The binder covered a largely helical surface on its target, a bacterial HTH arsR-type domain-containing protein. That surface combined nonpolar phenylalanine, leucine and isoleucine side chains with charged lysines, glutamates and an arginine.

Target sequence: MNKETATHVFESLASGVRLDIYRLLVKAGLEGMVAGKIASTLAIAPNNLSFHLKAMTHAGLLSVVQEGRFQRYRANIPLMLELIAFLTEECCSGHPEQCASLRSASSCSPALLPTLDLPTPCDCKD

Starting minibinder, 66 residues: PSLFTQFLEGFLDALHEAMEAGIREVNRLKRQNGGKISEDHRQDVMMAFARKAAIDFFARFKAENG

A model of the two together, with the target as the first chain:
Amino acid sequence: MNKETATHVFESLASGVRLDIYRLLVKAGLEGMVAGKIASTLAIAPNNLSFHLKAMTHAGLLSVVQEGRFQRYRANIPLMLELIAFLTEECCSGHPEQCASLRSASSCSPALLPTLDLPTPCDCKD
Amino acid sequence: PSLFTQFLEGFLDALHEAMEAGIREVNRLKRQNGGKISEDHRQDVMMAFARKAAIDFFARFKAENG
Repeated sequence: MNKETATHVFESLASGVRLDIYRLLVKAGLEGMVAGKIASTLAIAPNNLSFHLKAMTHAGLLSVVQEGRFQRYRANIPLMLELIAFLTEECCSGHPEQCASLRSASSCSPALLPTLDLPTPCDCKD
Repeated sequence: PSLFTQFLEGFLDALHEAMEAGIREVNRLKRQNGGKISEDHRQDVMMAFARKAAIDFFARFKAENG
């Protein structure tokens, strides 16, 4: 995942409605949820929901499969894991000023993430 | 809810707050630079806020869930 893609995914979460949609689909798991059920569950007008679902699918946050007349949506968990890896991988690489700010907040400890098996967020070696 | 679901929900909250803060900083920089910011610089600013929020959230989540 590159900076341009990560920024696009990050910004696609700009509204509380989209966060609610994504959380609902995470809870739905591998089954996902058809658009009509999403609309009724969140009390969102179908046209407004369709707008958000299309935008989120374009950003890669969701996947969709046609089931007859209905479209079934699922949260793209692999993409979210890629975003997590991107955000933690290059804390200090190429941007020492950004890492210095994180060090000031005491967030750059190598011990922060070892139990989650995520990439070390930065090497704060001076 | 599963531990993973709790993690992801909290992570999304942290990112949403970071996105709002990043937009405010982009707007501040634009005001300092005659209303303009390069797309590359804008992306760097937004990613700095996202990275900070992610790291802070992971630290909190790990501390709360062992």

Structures and effects on binding alike were computed from a model of the complex, and none was measured. In the starting design, the binder's first helix lay against target residues including F10, A14, R23, V26 and I84. Its second helix covered target K3, T7, F86 and L87 and also met F10. Each step made one change to the working design, the best variant so far, and only a predicted improvement was carried forward.

The first step was Q43T, in the binder's second helix, and predicted affinity for the target worsened. Threonine still lay against target K3 and T7, as glutamine had, but the nearby salt bridge from binder D40 to target K3 disappeared. Threonine is shorter and branches close to the backbone, which suits a helix less well and may have unsettled this stretch. Q43 stayed.

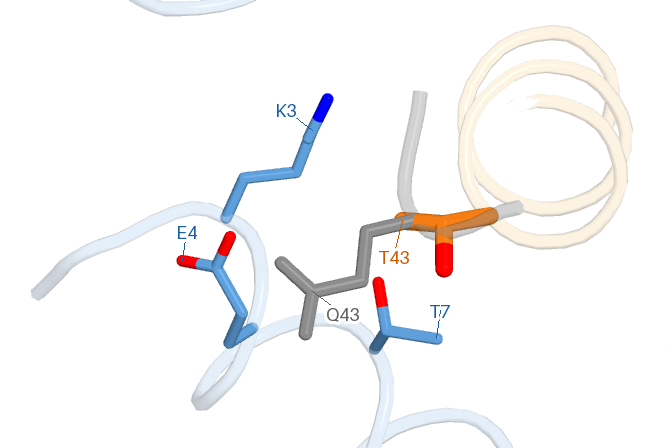
Q43T is shown near target K3, E4 and T7, with the old side chain in gray, the new one in orange and target residues in blue. Throughout, dashed lines are the polar contacts of just the one model drawn; the text counts only contacts that most of the models share.

With I55L, also in the second helix, modelled engagement of the target persisted about unchanged. Isoleucine had only grazed target C91 and L112, and leucine only grazed T88, so neither isomer seemed to contribute much. Binder R51 lost its hydrogen bond to the backbone of target F86 without evident cost.

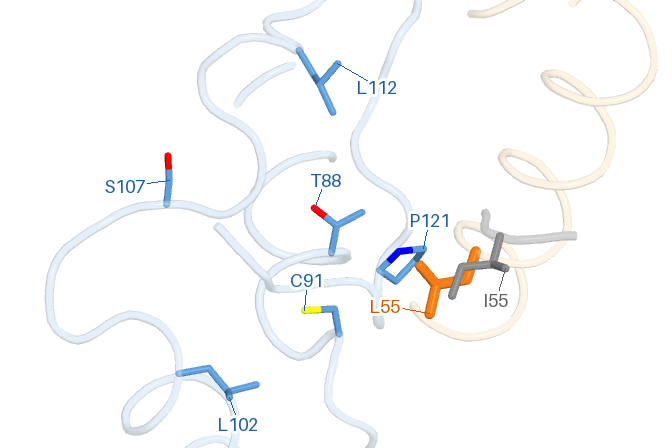
I55L is shown with nearby target residues, including T88, C91 and L112.

Relative to the working design, K52H did not appreciably alter the predicted association. This second-helix lysine had brushed target L102, while histidine made no lasting contact. Binder F7 picked up target L113 elsewhere, but position 52 itself apparently had little to lose.

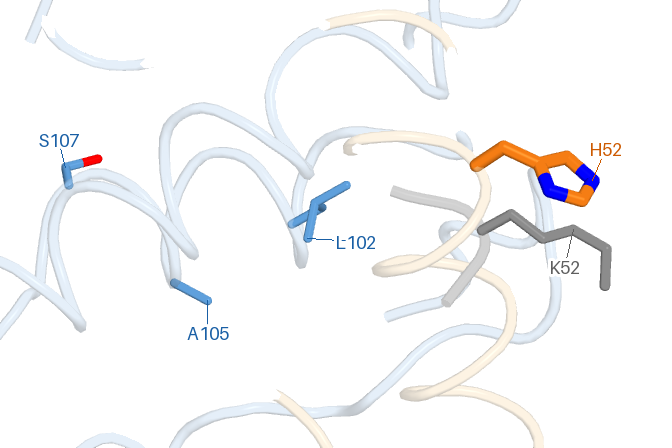
K52H is shown near target L102, A105 and S107.

Next came M46L, and computed affinity was maintained. Methionine had rested on target F10 from the second helix. Leucine kept that contact and reached target E11, as did binder M19. Either nonpolar side chain seemed adequate against the aromatic ring, and the working design retained methionine.

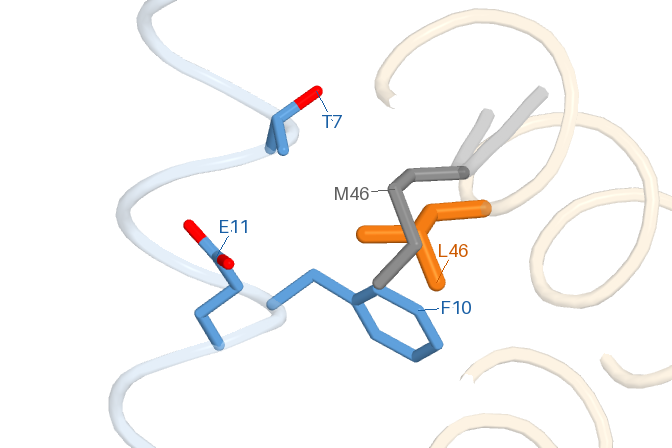
M46L is shown beside target T7, F10 and E11.

Predicted engagement by the M19A variant intensified greatly. In the first helix, alanine touched the same target residues as methionine, F10 and A14, but its neighbours gained contacts. Binder L15 met target L13, binder E20 met target A14, and binder H16 formed a hydrogen bond to the A14 backbone. The long methionine had probably held the helix away from the target, whereas a methyl group let it settle closer. M19A became part of the working design.

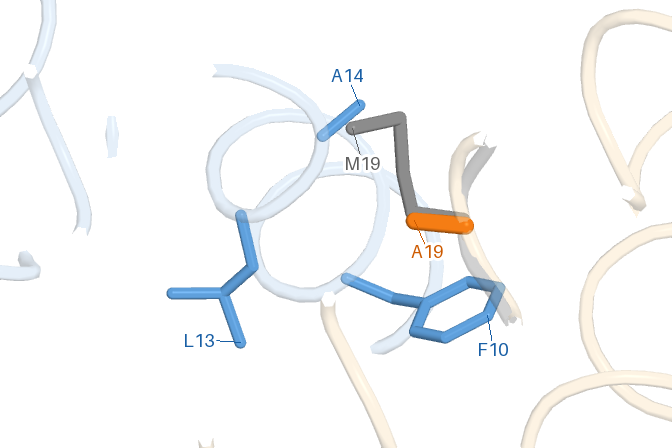
M19A is shown with target F10, L13 and A14, the old binder laid onto the new pose.

Against this new working design, D44E left the modelled association about where it was. The second-helix aspartate had formed a salt bridge with target K3. Glutamate, with the same charge on a longer chain, hardly touched that lysine, suggesting that the bridge had been worth little.

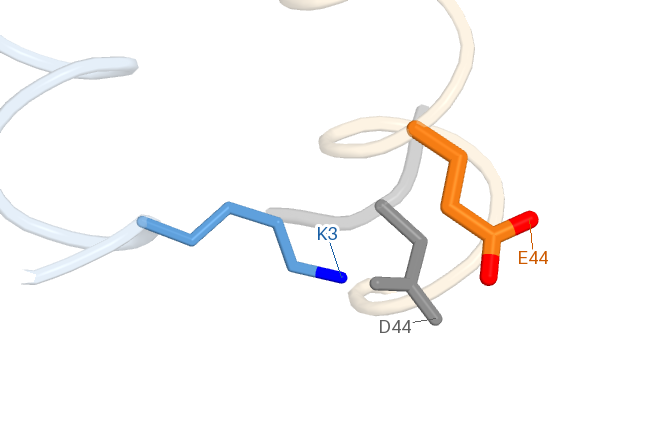
D44E is shown beside target K3.

The following step was D40W, and predicted affinity held steady. Another second-helix salt bridge to target K3 gave way, this time to a glancing contact from tryptophan. A large aromatic ring generally helps when it has a surface to bury itself against, and it seemed to find little here.

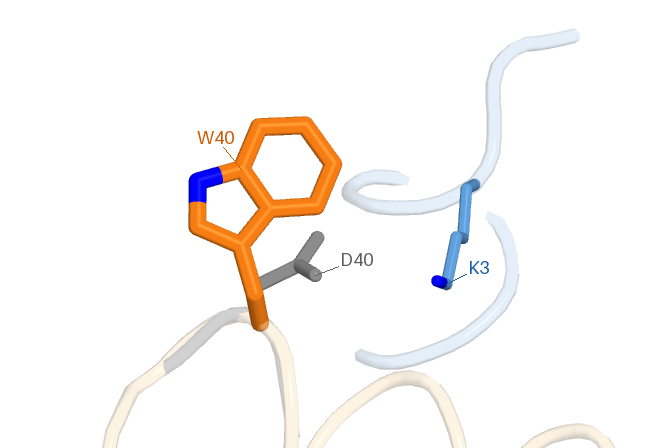
D40W is shown near target K3, the old binder superimposed on the new pose.

Engagement by the A50M variant was computed to remain much the same. Alanine in the second helix had touched target F10 and L87, and methionine extended to A6 and L83 as well. Binder F11 gained target L83 and L87, and the backbone of binder E9 hydrogen-bonded to target R23. However, binder M47 lost target A6, T7 and F10. The added bulk appeared to displace a neighbour, trading one set of contacts for another.

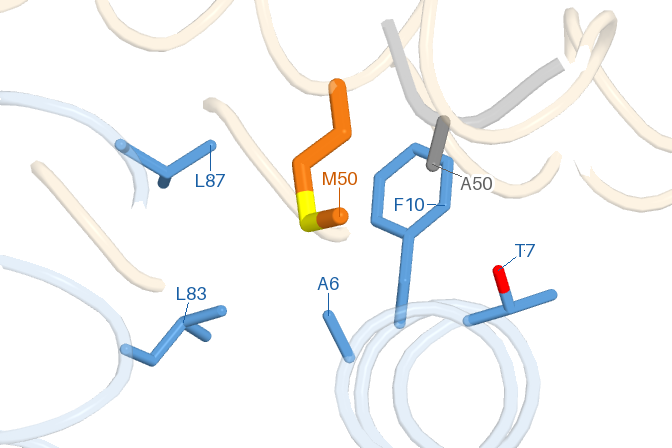
A50M is shown among target A6, T7, F10, L83 and L87.

Compared with the working design, D44L made no real difference to the predicted association. Leucine found no stable partner, the salt bridges from binder positions 40 and 44 to target K3 vanished, and binder Q43 left target E4. Meanwhile, binder R51 paired with target E90, and the backbone of binder E9 bonded to target R23. These gains may have compensated, though D44E and D40W had also suggested that the bridges were dispensable.

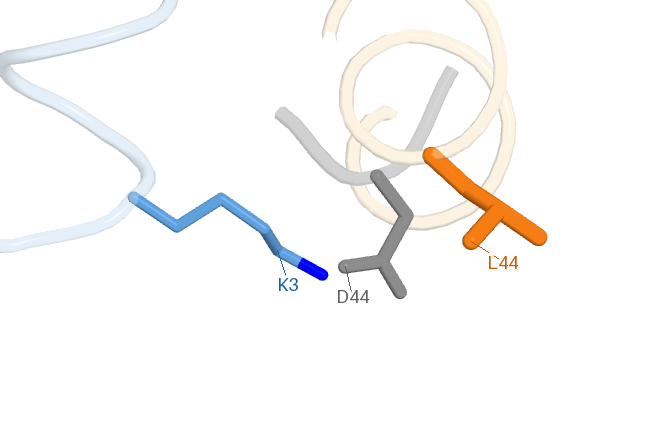
D44L is shown with target K3.

F49Y followed, with expected affinity maintained. Both phenylalanine and tyrosine leaned on target F10 from the second helix. The shared ring presumably supplied the contact, and the added hydroxyl brought no new interaction.

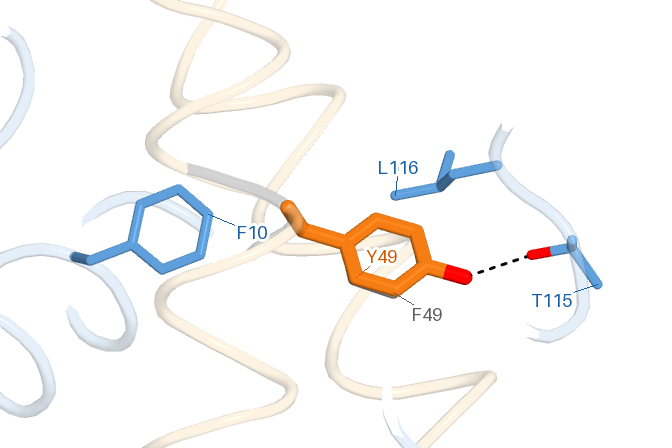
F49Y is shown with target F10, T115 and L116, the old binder laid onto the new pose.

With H16W, in the first helix, modelled engagement waned sharply. Histidine had hydrogen-bonded to the backbone of target L13 and A14 while fitting against A14, S15 and L19. Tryptophan still touched A14 and L19, but the hydrogen bonds were gone, the binder shifted its pose, and binder E20 lost target A14. This site seemed to need a compact polar ring aligned with the target backbone, a geometry the larger indole did not reproduce. H16 was kept.

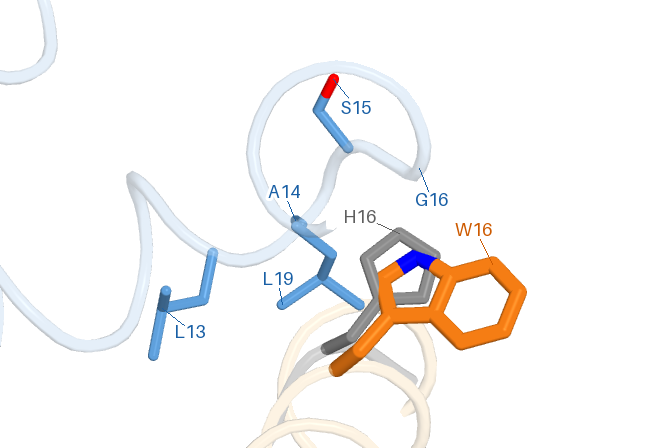
H16W is shown against target L13, A14, S15, G16 and L19.

Relative to the working design, L8K weakened the predicted association. Like the first-helix leucine it replaced, lysine lay against target V26. Yet binder F11 and L12 both lost target M80, and L12 also lost target L13. New contacts from binder L12 to target R23 and binder K62 to target T120 did not make up for this. Placing a charge beside a nonpolar patch probably disturbed the surrounding packing, and L8 stayed.

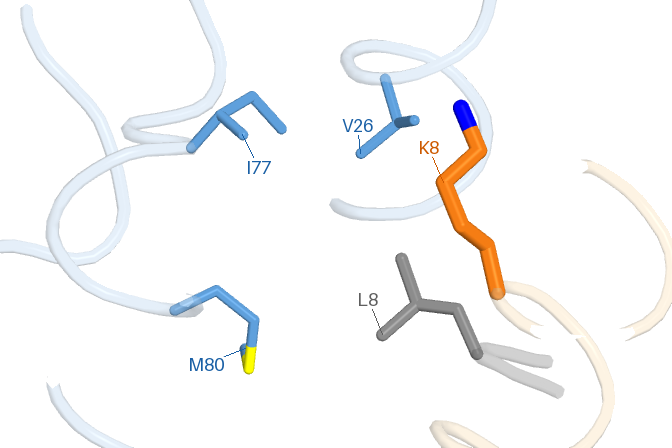
L8K is shown near target V26, I77 and M80.

The next change was E9L, one position along, and predicted affinity improved. In the working design, glutamate had only skimmed target R23 and K27. Leucine nestled against R23, V26 and K27, and its backbone accepted a hydrogen bond from R23. Arginine and lysine carry their charges on long hydrocarbon stems, which, together with valine, probably made a good seat for leucine. Elsewhere, binder L8 gained target I77 and binder R51 formed a salt bridge with target E90, while binder L12 lost target L19 and M80. E9L joined M19A in the working design.

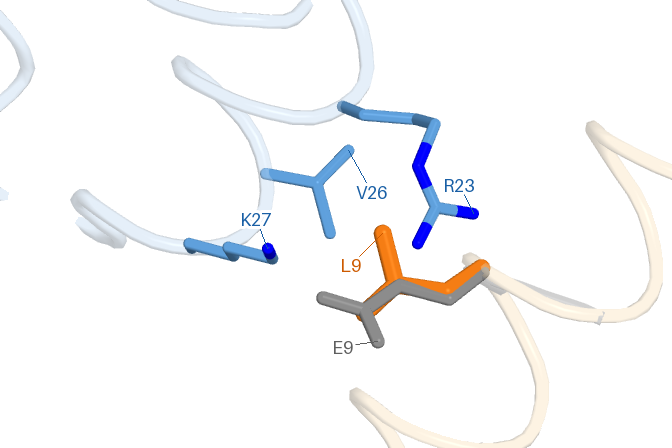
E9L is shown with target R23, V26 and K27, the old binder superimposed on the new pose.

Computed engagement by the F58I variant stayed level with that of the updated working design. Phenylalanine, late in the second helix, had rested on target I84 and T88, whereas the smaller isoleucine merely brushed those residues and P119. The contacts did not explain why the looser fit cost so little.

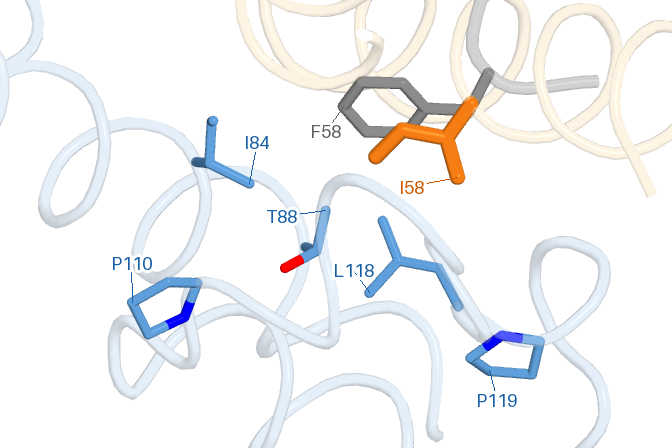
F58I is shown with surrounding target residues, including I84, T88 and P119.

Set against the working design, M47I did not noticeably alter the modelled association. Isoleucine preserved the second helix's contacts with target A6, T7 and F86 but gave up F10, and binder F7 lost target L113. Other binder residues still surrounded target F10, which may have made the shorter side chain tolerable.

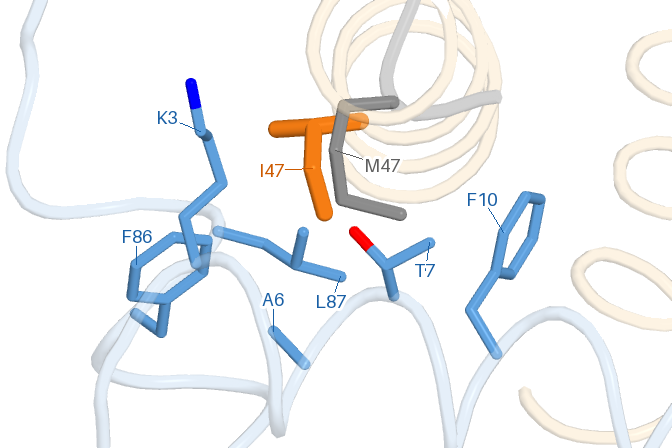
M47I is shown among target K3, A6, T7, F10, F86 and L87.

E20L came next, and predicted affinity was essentially maintained. The first-helix glutamate had lain against target A14, which leucine scarcely reached. Binder F4 gained target L81, while binder F49 lost target F10. Unlike the same substitution at position 9, this one apparently found no nonpolar surface to cover.

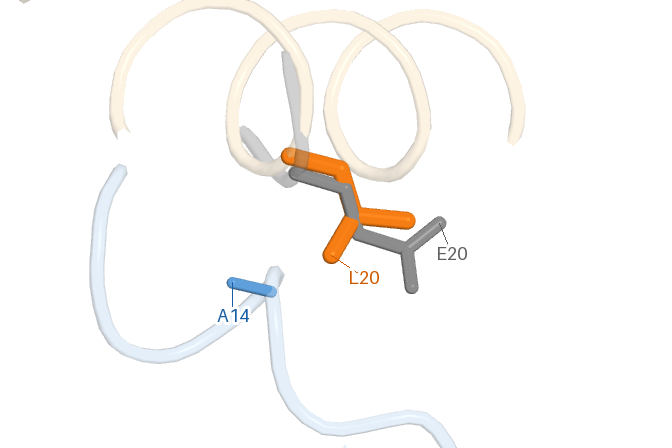
E20L is shown beside target A14.

With R42L, expected engagement persisted much as before. The second-helix arginine had formed a salt bridge with target E11, and leucine made only faint contact with T7 and E11. Surface charges interact well with water too, so pairing them may have offered little net benefit.

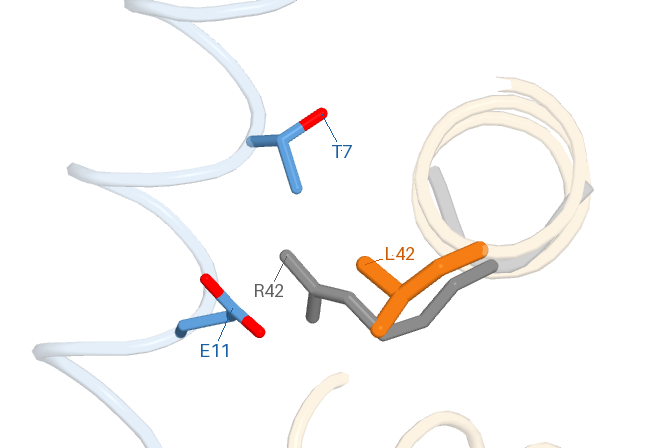
R42L is shown near target T7 and E11.

Relative to the working design, K62F left the computed association about the same. Near the end of the second helix, neither lysine nor phenylalanine held a contact with the target. Binder F4 gained target L81 and binder F7 lost target L113, but the new ring itself added nothing visible to the interface.

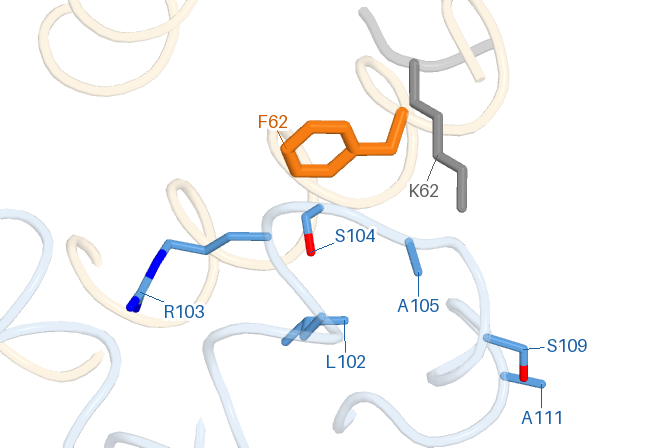
K62F is shown with target L102, R103, S104, A105, S109 and A111.

Another step introduced L15W, and predicted affinity worsened greatly. Leucine in the first helix had fitted against target F10 and L13. Tryptophan kept these and reached M80 and L83, while binder L12 gained target R23. However, binder F7, M47 and F49 lost target L113, F86 and F10, respectively. The bulky ring probably acted as a wedge, touching more of the target itself at the expense of both binder helices. L15 was kept.

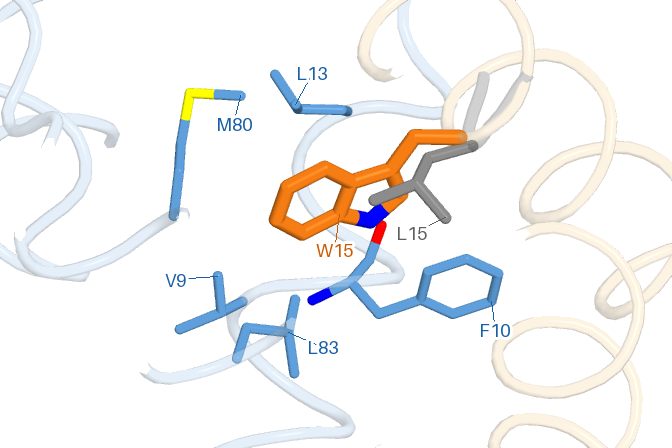
L15W is shown among target V9, F10, L13, M80 and L83, the old binder laid onto the new pose.

The best design of the series carried M19A and E9L. It was predicted to bind far better than the start, and its interface was modelled with confidence.

Final sequence: PSLFTQFLLGFLDALHEAAEAGIREVNRLKRQNGGKISEDHRQDVMMAFARKAAIDFFARFKAENG

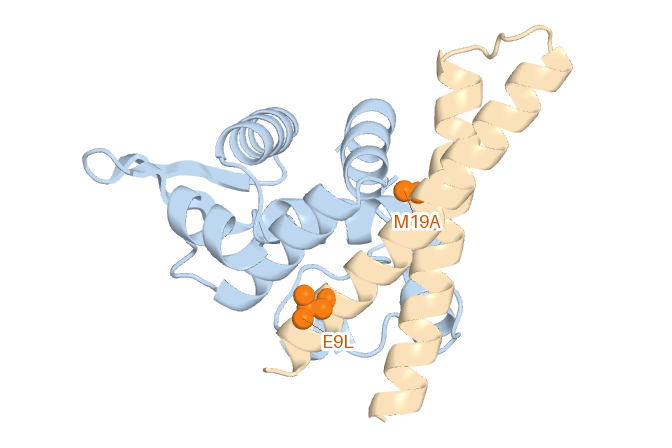
The whole final complex is shown with the target in pale blue, the binder in pale orange and the side chains changed by E9L and M19A as orange spheres.

Taken together, the predictions favored a first helix seated closely on the target. That meant a small side chain at binder position 19 against target F10 and A14, a medium-sized nonpolar one at 15 against F10 and L13, and a histidine at 16 able to hydrogen-bond to the target backbone. They also favored leucines at binder positions 8 and 9, covering target V26, I77 and the side chains of R23 and K27.

On the second helix, the predictions preferred glutamine to threonine at position 43. Binder positions 46, 47, 49 and 50 supplied nonpolar packing around target F10, and each tolerated the alternative tried. The salt bridges from binder positions 40, 42 and 44 appeared replaceable, and changes at 20, 52, 55, 58 and 62 offered no computed gain. Besides threonine at 43, the choices the predictions disfavored were a charged residue at 8 or 9 and, above all, excess bulk at 15, 16 or 19.